# Reading mutations in a nanobody against a bacterial acyltransferase

The starting design is a 118-residue nanobody (VHH) set against strands and neighbouring loops of a bacterial acyltransferase.

Target: MDVKGIITYKAFYYYCNFSAYFYSVYTYIYCYFKGISIGNSNKFFGLPTIVRHPDSIISIASKCRFRSDNDSNLIGVSRKCILSTHKKYSKIIIGDNCGFSGTSIGCLIEIVIENNVIFGANTLVTDFDWHNLNPNMRSYPVETGKAVYIEENVFVGYGSIILKGVKIGKNSVIGANSVVTSDIPPNCIAAGNPCKVLSFFK

Starting design: EVQLVESGGGLVQAGGSLRLSCAASGSTLSIFNTRWYRQAPGKQRELVASIYKRGITSYVDSVKGRFTISRDNAENTLYLQMNSLKPEDTAVYYCWDLKRATLGGDYWGQGTQVTVSS

Folding the sequences together gives this model.
Amino acid sequence: MDVKGIITYKAFYYYCNFSAYFYSVYTYIYCYFKGISIGNSNKFFGLPTIVRHPDSIISIASKCRFRSDNDSNLIGVSRKCILSTHKKYSKIIIGDNCGFSGTSIGCLIEIVIENNVIFGANTLVTDFDWHNLNPNMRSYPVETGKAVYIEENVFVGYGSIILKGVKIGKNSVIGANSVVTSDIPPNCIAAGNPCKVLSFFK
Amino acid sequence: EVQLVESGGGLVQAGGSLRLSCAASGSTLSIFNTRWYRQAPGKQRELVASIYKRGITSYVDSVKGRFTISRDNAENTLYLQMNSLKPEDTAVYYCWDLKRATLGGDYWGQGTQVTVSS
């Protein structure tokens, strides 16, 4: 029986859960004052950044976990979770039982994440280009985008990027460090840059 | 066998009301995103209203305050209550849900005609 391992391992988890209680209370109060719709039993390991544009919607359902502190996921988290809406009528809709680790969600149009979706550490989901692609218009705001839909039970691997207009079908897995630029069918494993289907589940 | 069937349209005088229904068959309506669209003759289909998880709703400015989208999960039915109708609301109305849309194509039904006379 490894007494040192048992004690220090348990102490680490006690610390994480204890601190998460206080971060979660703070984040709930923060969401209330910023007009963010949030369901029950969400847990925050560290403080996310959440910026809601006027007349936009950020909605988090229940039982989600947001890991923003560097040590909140042992695979390594290099930045806070960030949820941001950038235009009147933008919508971020997050279902139940989702997990985020240093995940950035930047929304101009609409991003819907269904139930039981897990994002690996340091992932990005965005439905627009953050700067104008025309060099002469680079400083002007981008006013267009294309909605992103991520269906239930999807797993997005560490460091992967989900770009505008993408629909990811249910149960699919996106391999680590992938760049998803086109739709991914359900029940498959896809990876790469650009992300391509590698195989289908049975 | 995943189909959406719109009903409840008709001819009504300006200022009148109609209630549209959308019944889903094969599988349930998406709880994340269901919508009403409309298409007037010679025009592109336009979004009218959306309802999201937790009952959050969104409307195009031209119908805000007059139309109400709702969903009955027990009856698997989406509704659009249209009040204070105007001639410019004349169109074929279609329902849409995320579940059907992600099956790799457009799953538009026949729609239901709404005609508002002056």

Numbering is sequential along each chain, without an antibody scheme. The structures and binding outcomes here are all predictions, with no experimental affinity data behind them.

The binder's N33, R35 and Y52 converge on target E110. Binder F32 and L98 lie against target V112, while binder K53 pairs with target D96. Each step mutates the best design so far, called the parent, and is compared with it.

## Step 1: F32G/R35Y

Q: Could you tell me whether F32G/R35Y improves predicted affinity?

A: No, predicted affinity drops sharply. In CDR1, F32 covers target G95, V112, E114 and N115, while R35 forms a salt bridge with target E110 and a hydrogen bond to target Y149. The variant has no reliable pose. Losing either the ring or the positive charge could be responsible.

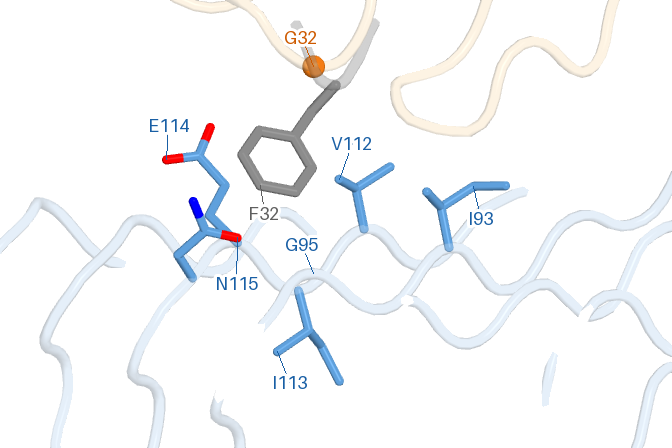
F32G laid onto the parent's pose near target V112, E114 and N115, with the old side chain gray, the new orange and target residues blue. These views use one predicted model apiece and draw its polar contacts as dashes; the text goes by what most predictions agree on, which may be fewer bonds.

## Step 2: F32L/I56V

Q: Consider F32L/I56V. Does it raise, lower or preserve modelled binding?

A: It lowers modelled binding greatly, and the placement becomes uncertain. Leucine keeps position 32 hydrophobic but lacks a flat face, and valine shortens the CDR2 side chain resting on target I57. Both may loosen the fit.

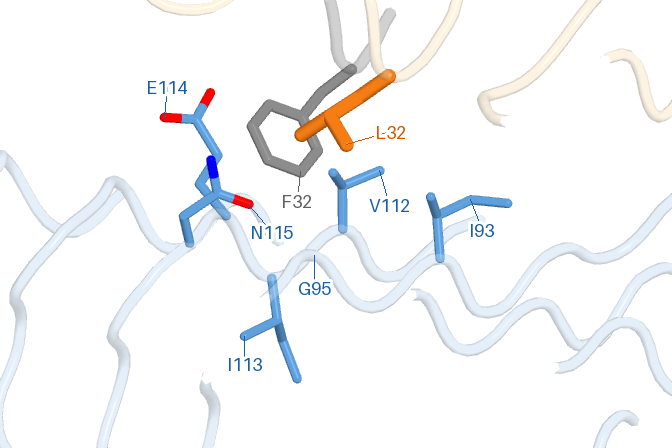
F32L beside target G95, V112, E114 and N115.

## Step 3: Y52D/R54M

Q: Suppose Y52D/R54M is introduced. What happens to predicted binding?

A: It likely weakens a great deal. In CDR2, Y52 lies against target K91, I93 and E110 and hydrogen-bonds to E110, while R54 hydrogen-bonds to target S37. No dependable pose remains. Aspartate may repel the glutamate, and methionine cannot replace arginine as a donor.

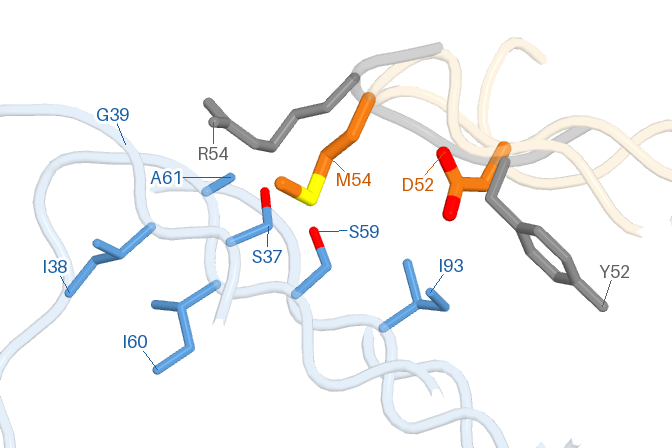
Y52D/R54M laid onto the parent's pose near target S37, S59 and I93.

## Step 4: Y52F/L98F

Q: What happens to computed binding if we go with Y52F/L98F?

A: Computed binding gets weaker, with no settled pose. Y52F keeps the ring but removes the hydroxyl that can bond to target E110. L98F adds bulk where CDR3 meets target V112 and Y149. A lost bond or crowding could explain the decline.

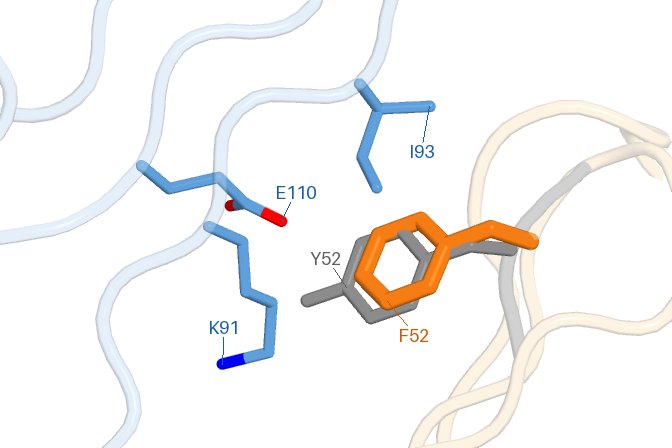
Y52F beside target K91, I93 and E110.

## Step 5: F32L/R54H

Q: Is the F32L/R54H variant expected to bind more weakly than the parent, or more strongly?

A: Much more weakly, most likely, and its position is unresolved. Histidine may be too short to reach target S37. However, F32L also appears in step 2, so the missing ring could account for both results.

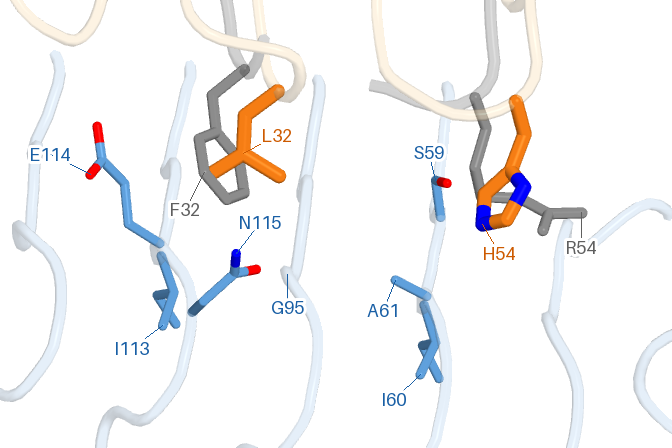
F32L/R54H near target S59, A61, E114 and N115.

## Step 6: S30T/R54Y

Q: Does S30T/R54Y improve predicted affinity?

A: No, predicted affinity drops. S30 in CDR1 has no lasting target contact, which makes R54 and its bond to target S37 the likelier loss. Tyrosine can donate a hydrogen bond but lacks arginine's flexibility. Without a trustworthy pose, this remains an inference.

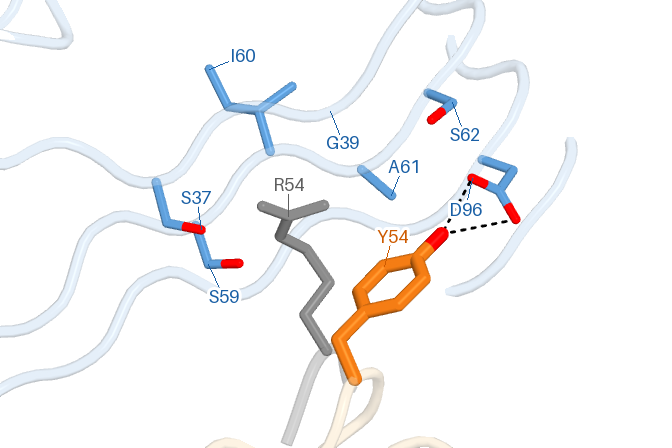
R54Y beside target S37, S59, I60 and A61.

## Step 7: Y52D/T102P

Q: Consider Y52D/T102P. Does modelled binding rise, fall or hold?

A: Modelled binding falls steeply, leaving no clear pose. Aspartate again replaces the ring beside target E110 with a like charge. Proline gives up T102's hydrogen bond to target E151 and may also constrain CDR3.

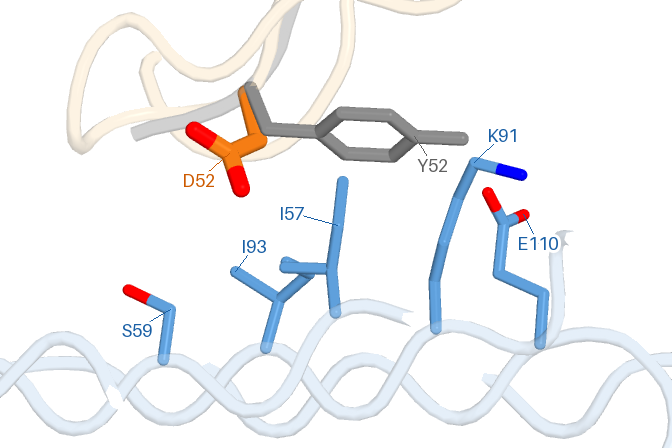
Y52D laid onto the parent's pose near target K91, I93 and E110.

## Step 8: F32T/Y52R

Q: Suppose the binder carries F32T/Y52R. How does predicted binding respond?

A: It probably weakens severely. The rings covering target V112 and I93 both disappear, and the variant cannot be placed with confidence. Arginine could in principle pair with target E110, but it may be unwelcome beside target K91.

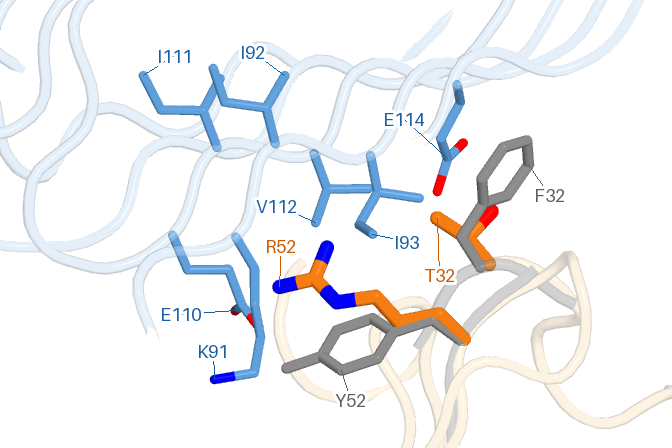
F32T/Y52R laid onto the parent's pose near target K91, I93, E110 and V112.

## Step 9: N33Y/R35F

Q: What happens to computed binding with N33Y/R35F?

A: Computed binding gets far weaker, and no convincing pose emerges. Both original CDR1 residues bond to target E110. Substituting bulky rings may crowd that carboxylate while depriving it of polar partners.

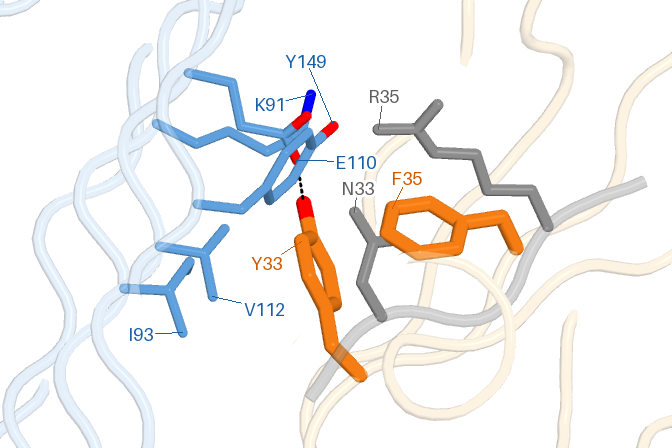
N33Y/R35F near target E110, V112 and Y149.

## Step 10: F32Y/K53Y

Q: Is F32Y/K53Y predicted to bind more weakly or more strongly than the parent?

A: Much more strongly, most likely, and it becomes the parent. Y32 exchanges phenylalanine's contacts with target G95 and V112 for packing and hydrogen bonding with target E152. It stays against target E114 and N115, now bonding to N115's side chain and backbone. In CDR2, Y53 still covers target A61 and G95 but trades lysine's salt bridge with target D96 for hydrogen bonds to D96 and N115.

Elsewhere, binder R54 gains a bond to target S59, binder T102 meets target K167, and binder L98 leaves target V112. Rings with polar tips seem to suit these loops, though the two mutations' shares cannot be separated.

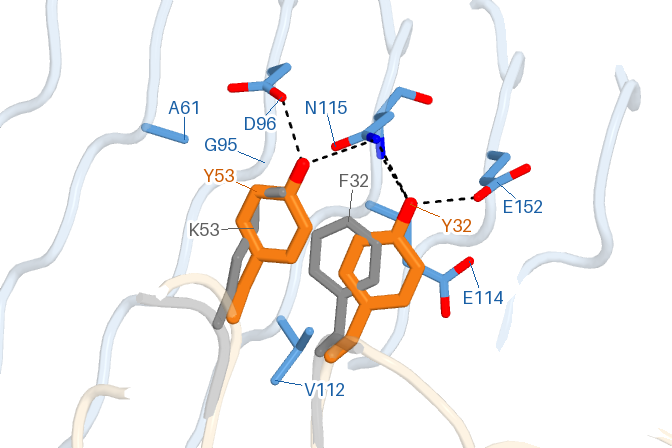
F32Y/K53Y beside target D96, E114, N115 and E152.

## Step 11: L103E/G104D

Q: Can you say whether L103E/G104D improves predicted affinity?

A: Yes, predicted affinity improves, and both mutations carry forward. Neither CDR3 position touches the target consistently, before or after, so the effect appears indirect. Binder R100 gains a salt bridge with target E114, the binder's K99 backbone bonds to target K167, and binder I56 meets target S59. Binder T102 lets go of target E151 and K167. The loop may be settling differently.

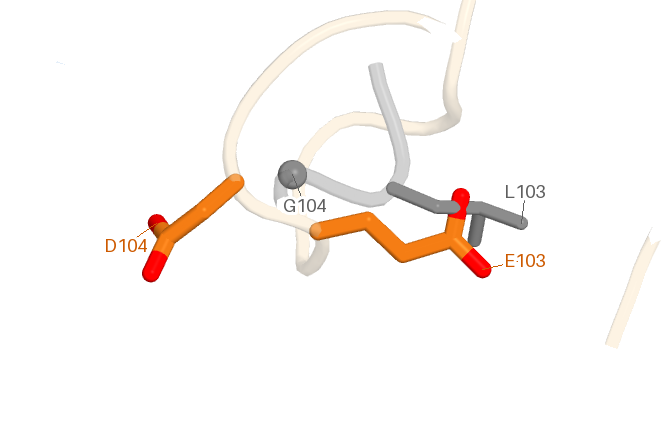
L103E/G104D, with no target residue close enough to draw.

## Step 12: T102Y

Q: Consider T102Y. Does it raise, lower or preserve modelled binding?

A: It raises modelled binding and joins the parent. Threonine by now rests on target P185 and P186. Tyrosine keeps those contacts, extends to target D183 and I184, and hydrogen-bonds to the D183 backbone. Binder Y107 also gains a bond to target K167. Aromatic rings stack well on proline, which plausibly helps here.

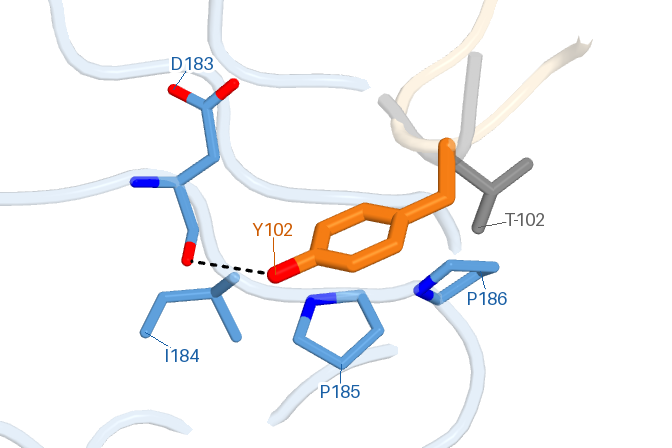
T102Y beside target D183, I184, P185 and P186.

## Step 13: R54I/Y107W

Q: Suppose we introduce R54I/Y107W. What becomes of predicted binding?

A: It probably weakens drastically, with no reliable pose. In the parent, R54 bonds to target S37, S59 and the I60 backbone, which isoleucine's side chain cannot do. Tryptophan also removes the CDR3 hydroxyl available to target K167. Either loss could matter.

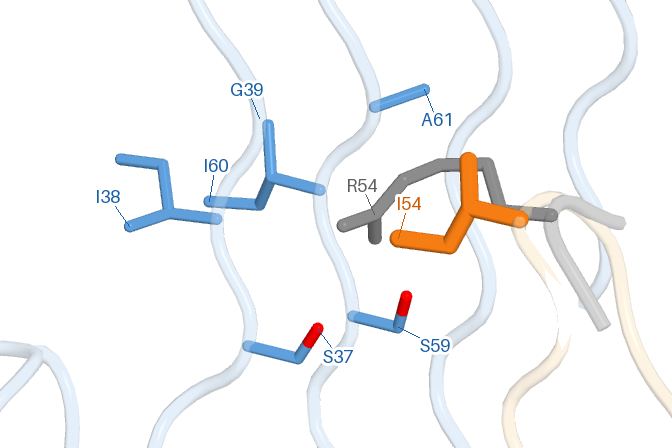
R54I beside target S37, S59, I60 and A61.

## Step 14: L98S

Q: What happens to computed binding if we choose L98S?

A: Computed binding gets weaker. Leucine sits against target Y149, whereas serine only grazes Y149 and K167. Binder K99 gains packing on target K167, but binder Y102 and Y107 lose their hydrogen bonds. Leucine's bulk may help hold CDR3 in place.

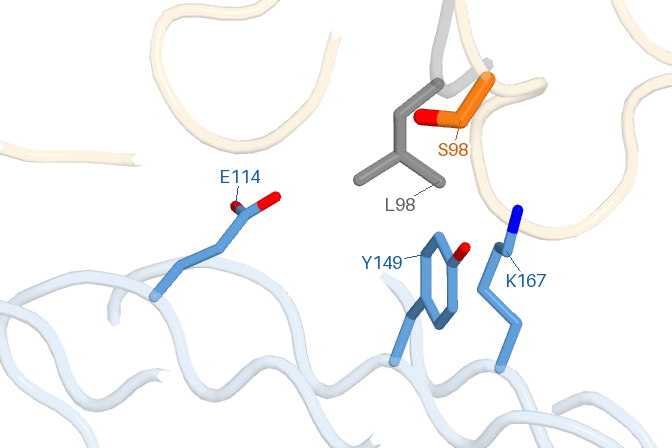
L98S near target E114, Y149 and K167.

## Step 15: Y32F/T57W

Q: Is Y32F/T57W expected to bind more weakly or more strongly than the parent?

A: More weakly, most likely. Phenylalanine returns to target G95 and V112, giving up tyrosine's bonds to target N115 and E152. Binder S58 gains a bond to target K91, but binder Y53 loses its bond to target N115, and binder R54 its bond to target I60. CDR2 position 57 only brushes target I57 either way, so the missing hydroxyl is the likelier cause.

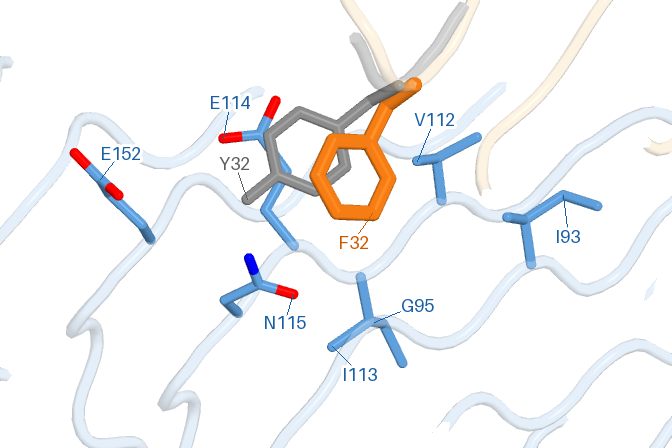
Y32F beside target V112, E114, N115 and E152.

## Step 16: Y53E

Q: Does Y53E improve predicted affinity?

A: No, predicted affinity drops heavily. Tyrosine's packing and bonds to target D96 and N115 give way to a negative charge close to D96, and binder Y32 no longer packs against target E152. Repulsion fits the pattern, since lysine and tyrosine can both partner that aspartate.

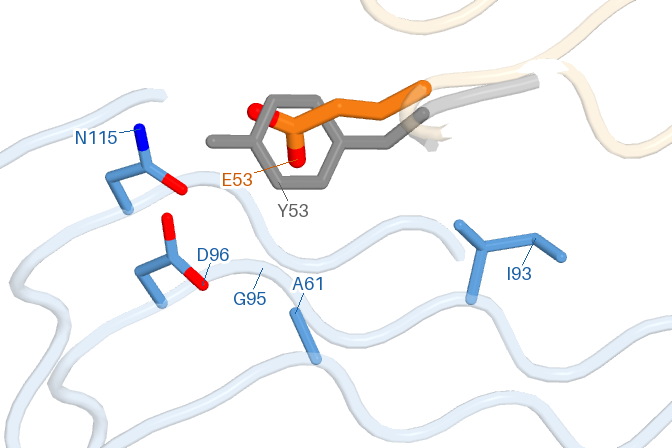
Y53E beside target A61, D96 and N115.

## Step 17: Y52W

Q: Consider Y52W. Does modelled binding rise, fall or hold?

A: Modelled binding falls sharply, and the pose becomes uncertain. This lone mutation shows that an aromatic ring is not enough. Tryptophan may fit poorly against target K91 and I93, and it lacks tyrosine's hydroxyl for target E110.

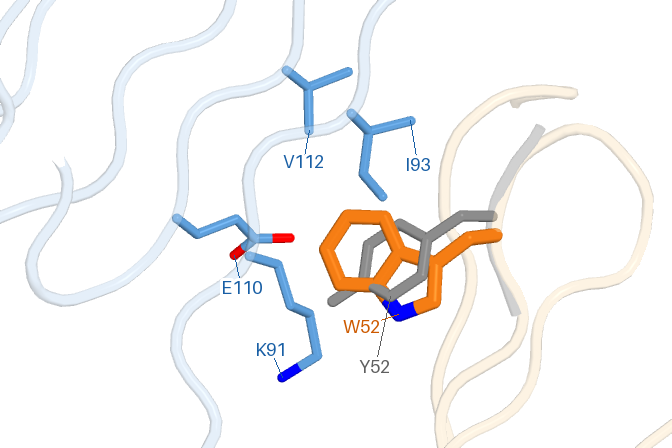
Y52W beside target K91, I93 and E110.

## What this target wants

The best design comes from step 12 and carries F32Y/K53Y/T102Y/L103E/G104D. It is predicted to bind far better than the start, with a confidently modelled interface.

Final design: EVQLVESGGGLVQAGGSLRLSCAASGSTLSIYNTRWYRQAPGKQRELVASIYYRGITSYVDSVKGRFTISRDNAENTLYLQMNSLKPEDTAVYYCWDLKRAYEDGDYWGQGTQVTVSS

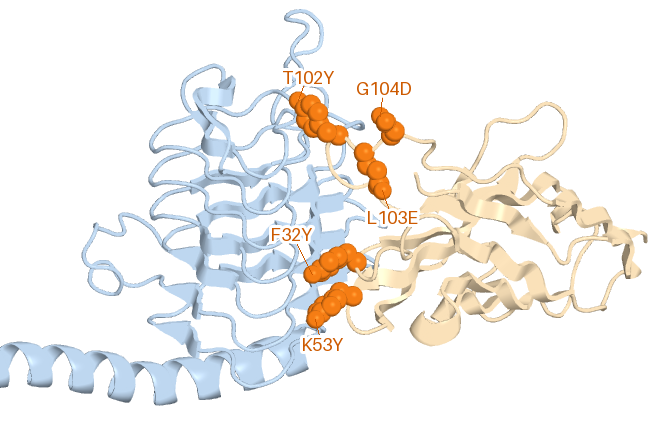
The final complex, with the target pale blue, the binder pale orange and side chains that differ from the start as orange spheres.

The predictions favor keeping binder N33, R35 and Y52 as polar partners for target E110. They favor tyrosines at binder positions 32 and 53, packing and hydrogen bonding around target D96, N115 and E152. Binder R54 supplies a long donor for target S37, S59 and I60, although it is never mutated alone.

In CDR3, the predictions favor leucine's bulk at 98 against target Y149 and tyrosine at 102 over target P185 and P186. The acidic pair at 103 and 104 seems to help indirectly, with binder R100 pairing with target E114 and E151.

The clearest things to avoid, each computed as a single mutation, are glutamate at binder 53, tryptophan at 52 and serine at 98. Paired mutations also argue against removing the ring at 32 or replacing N33, R35 or R54.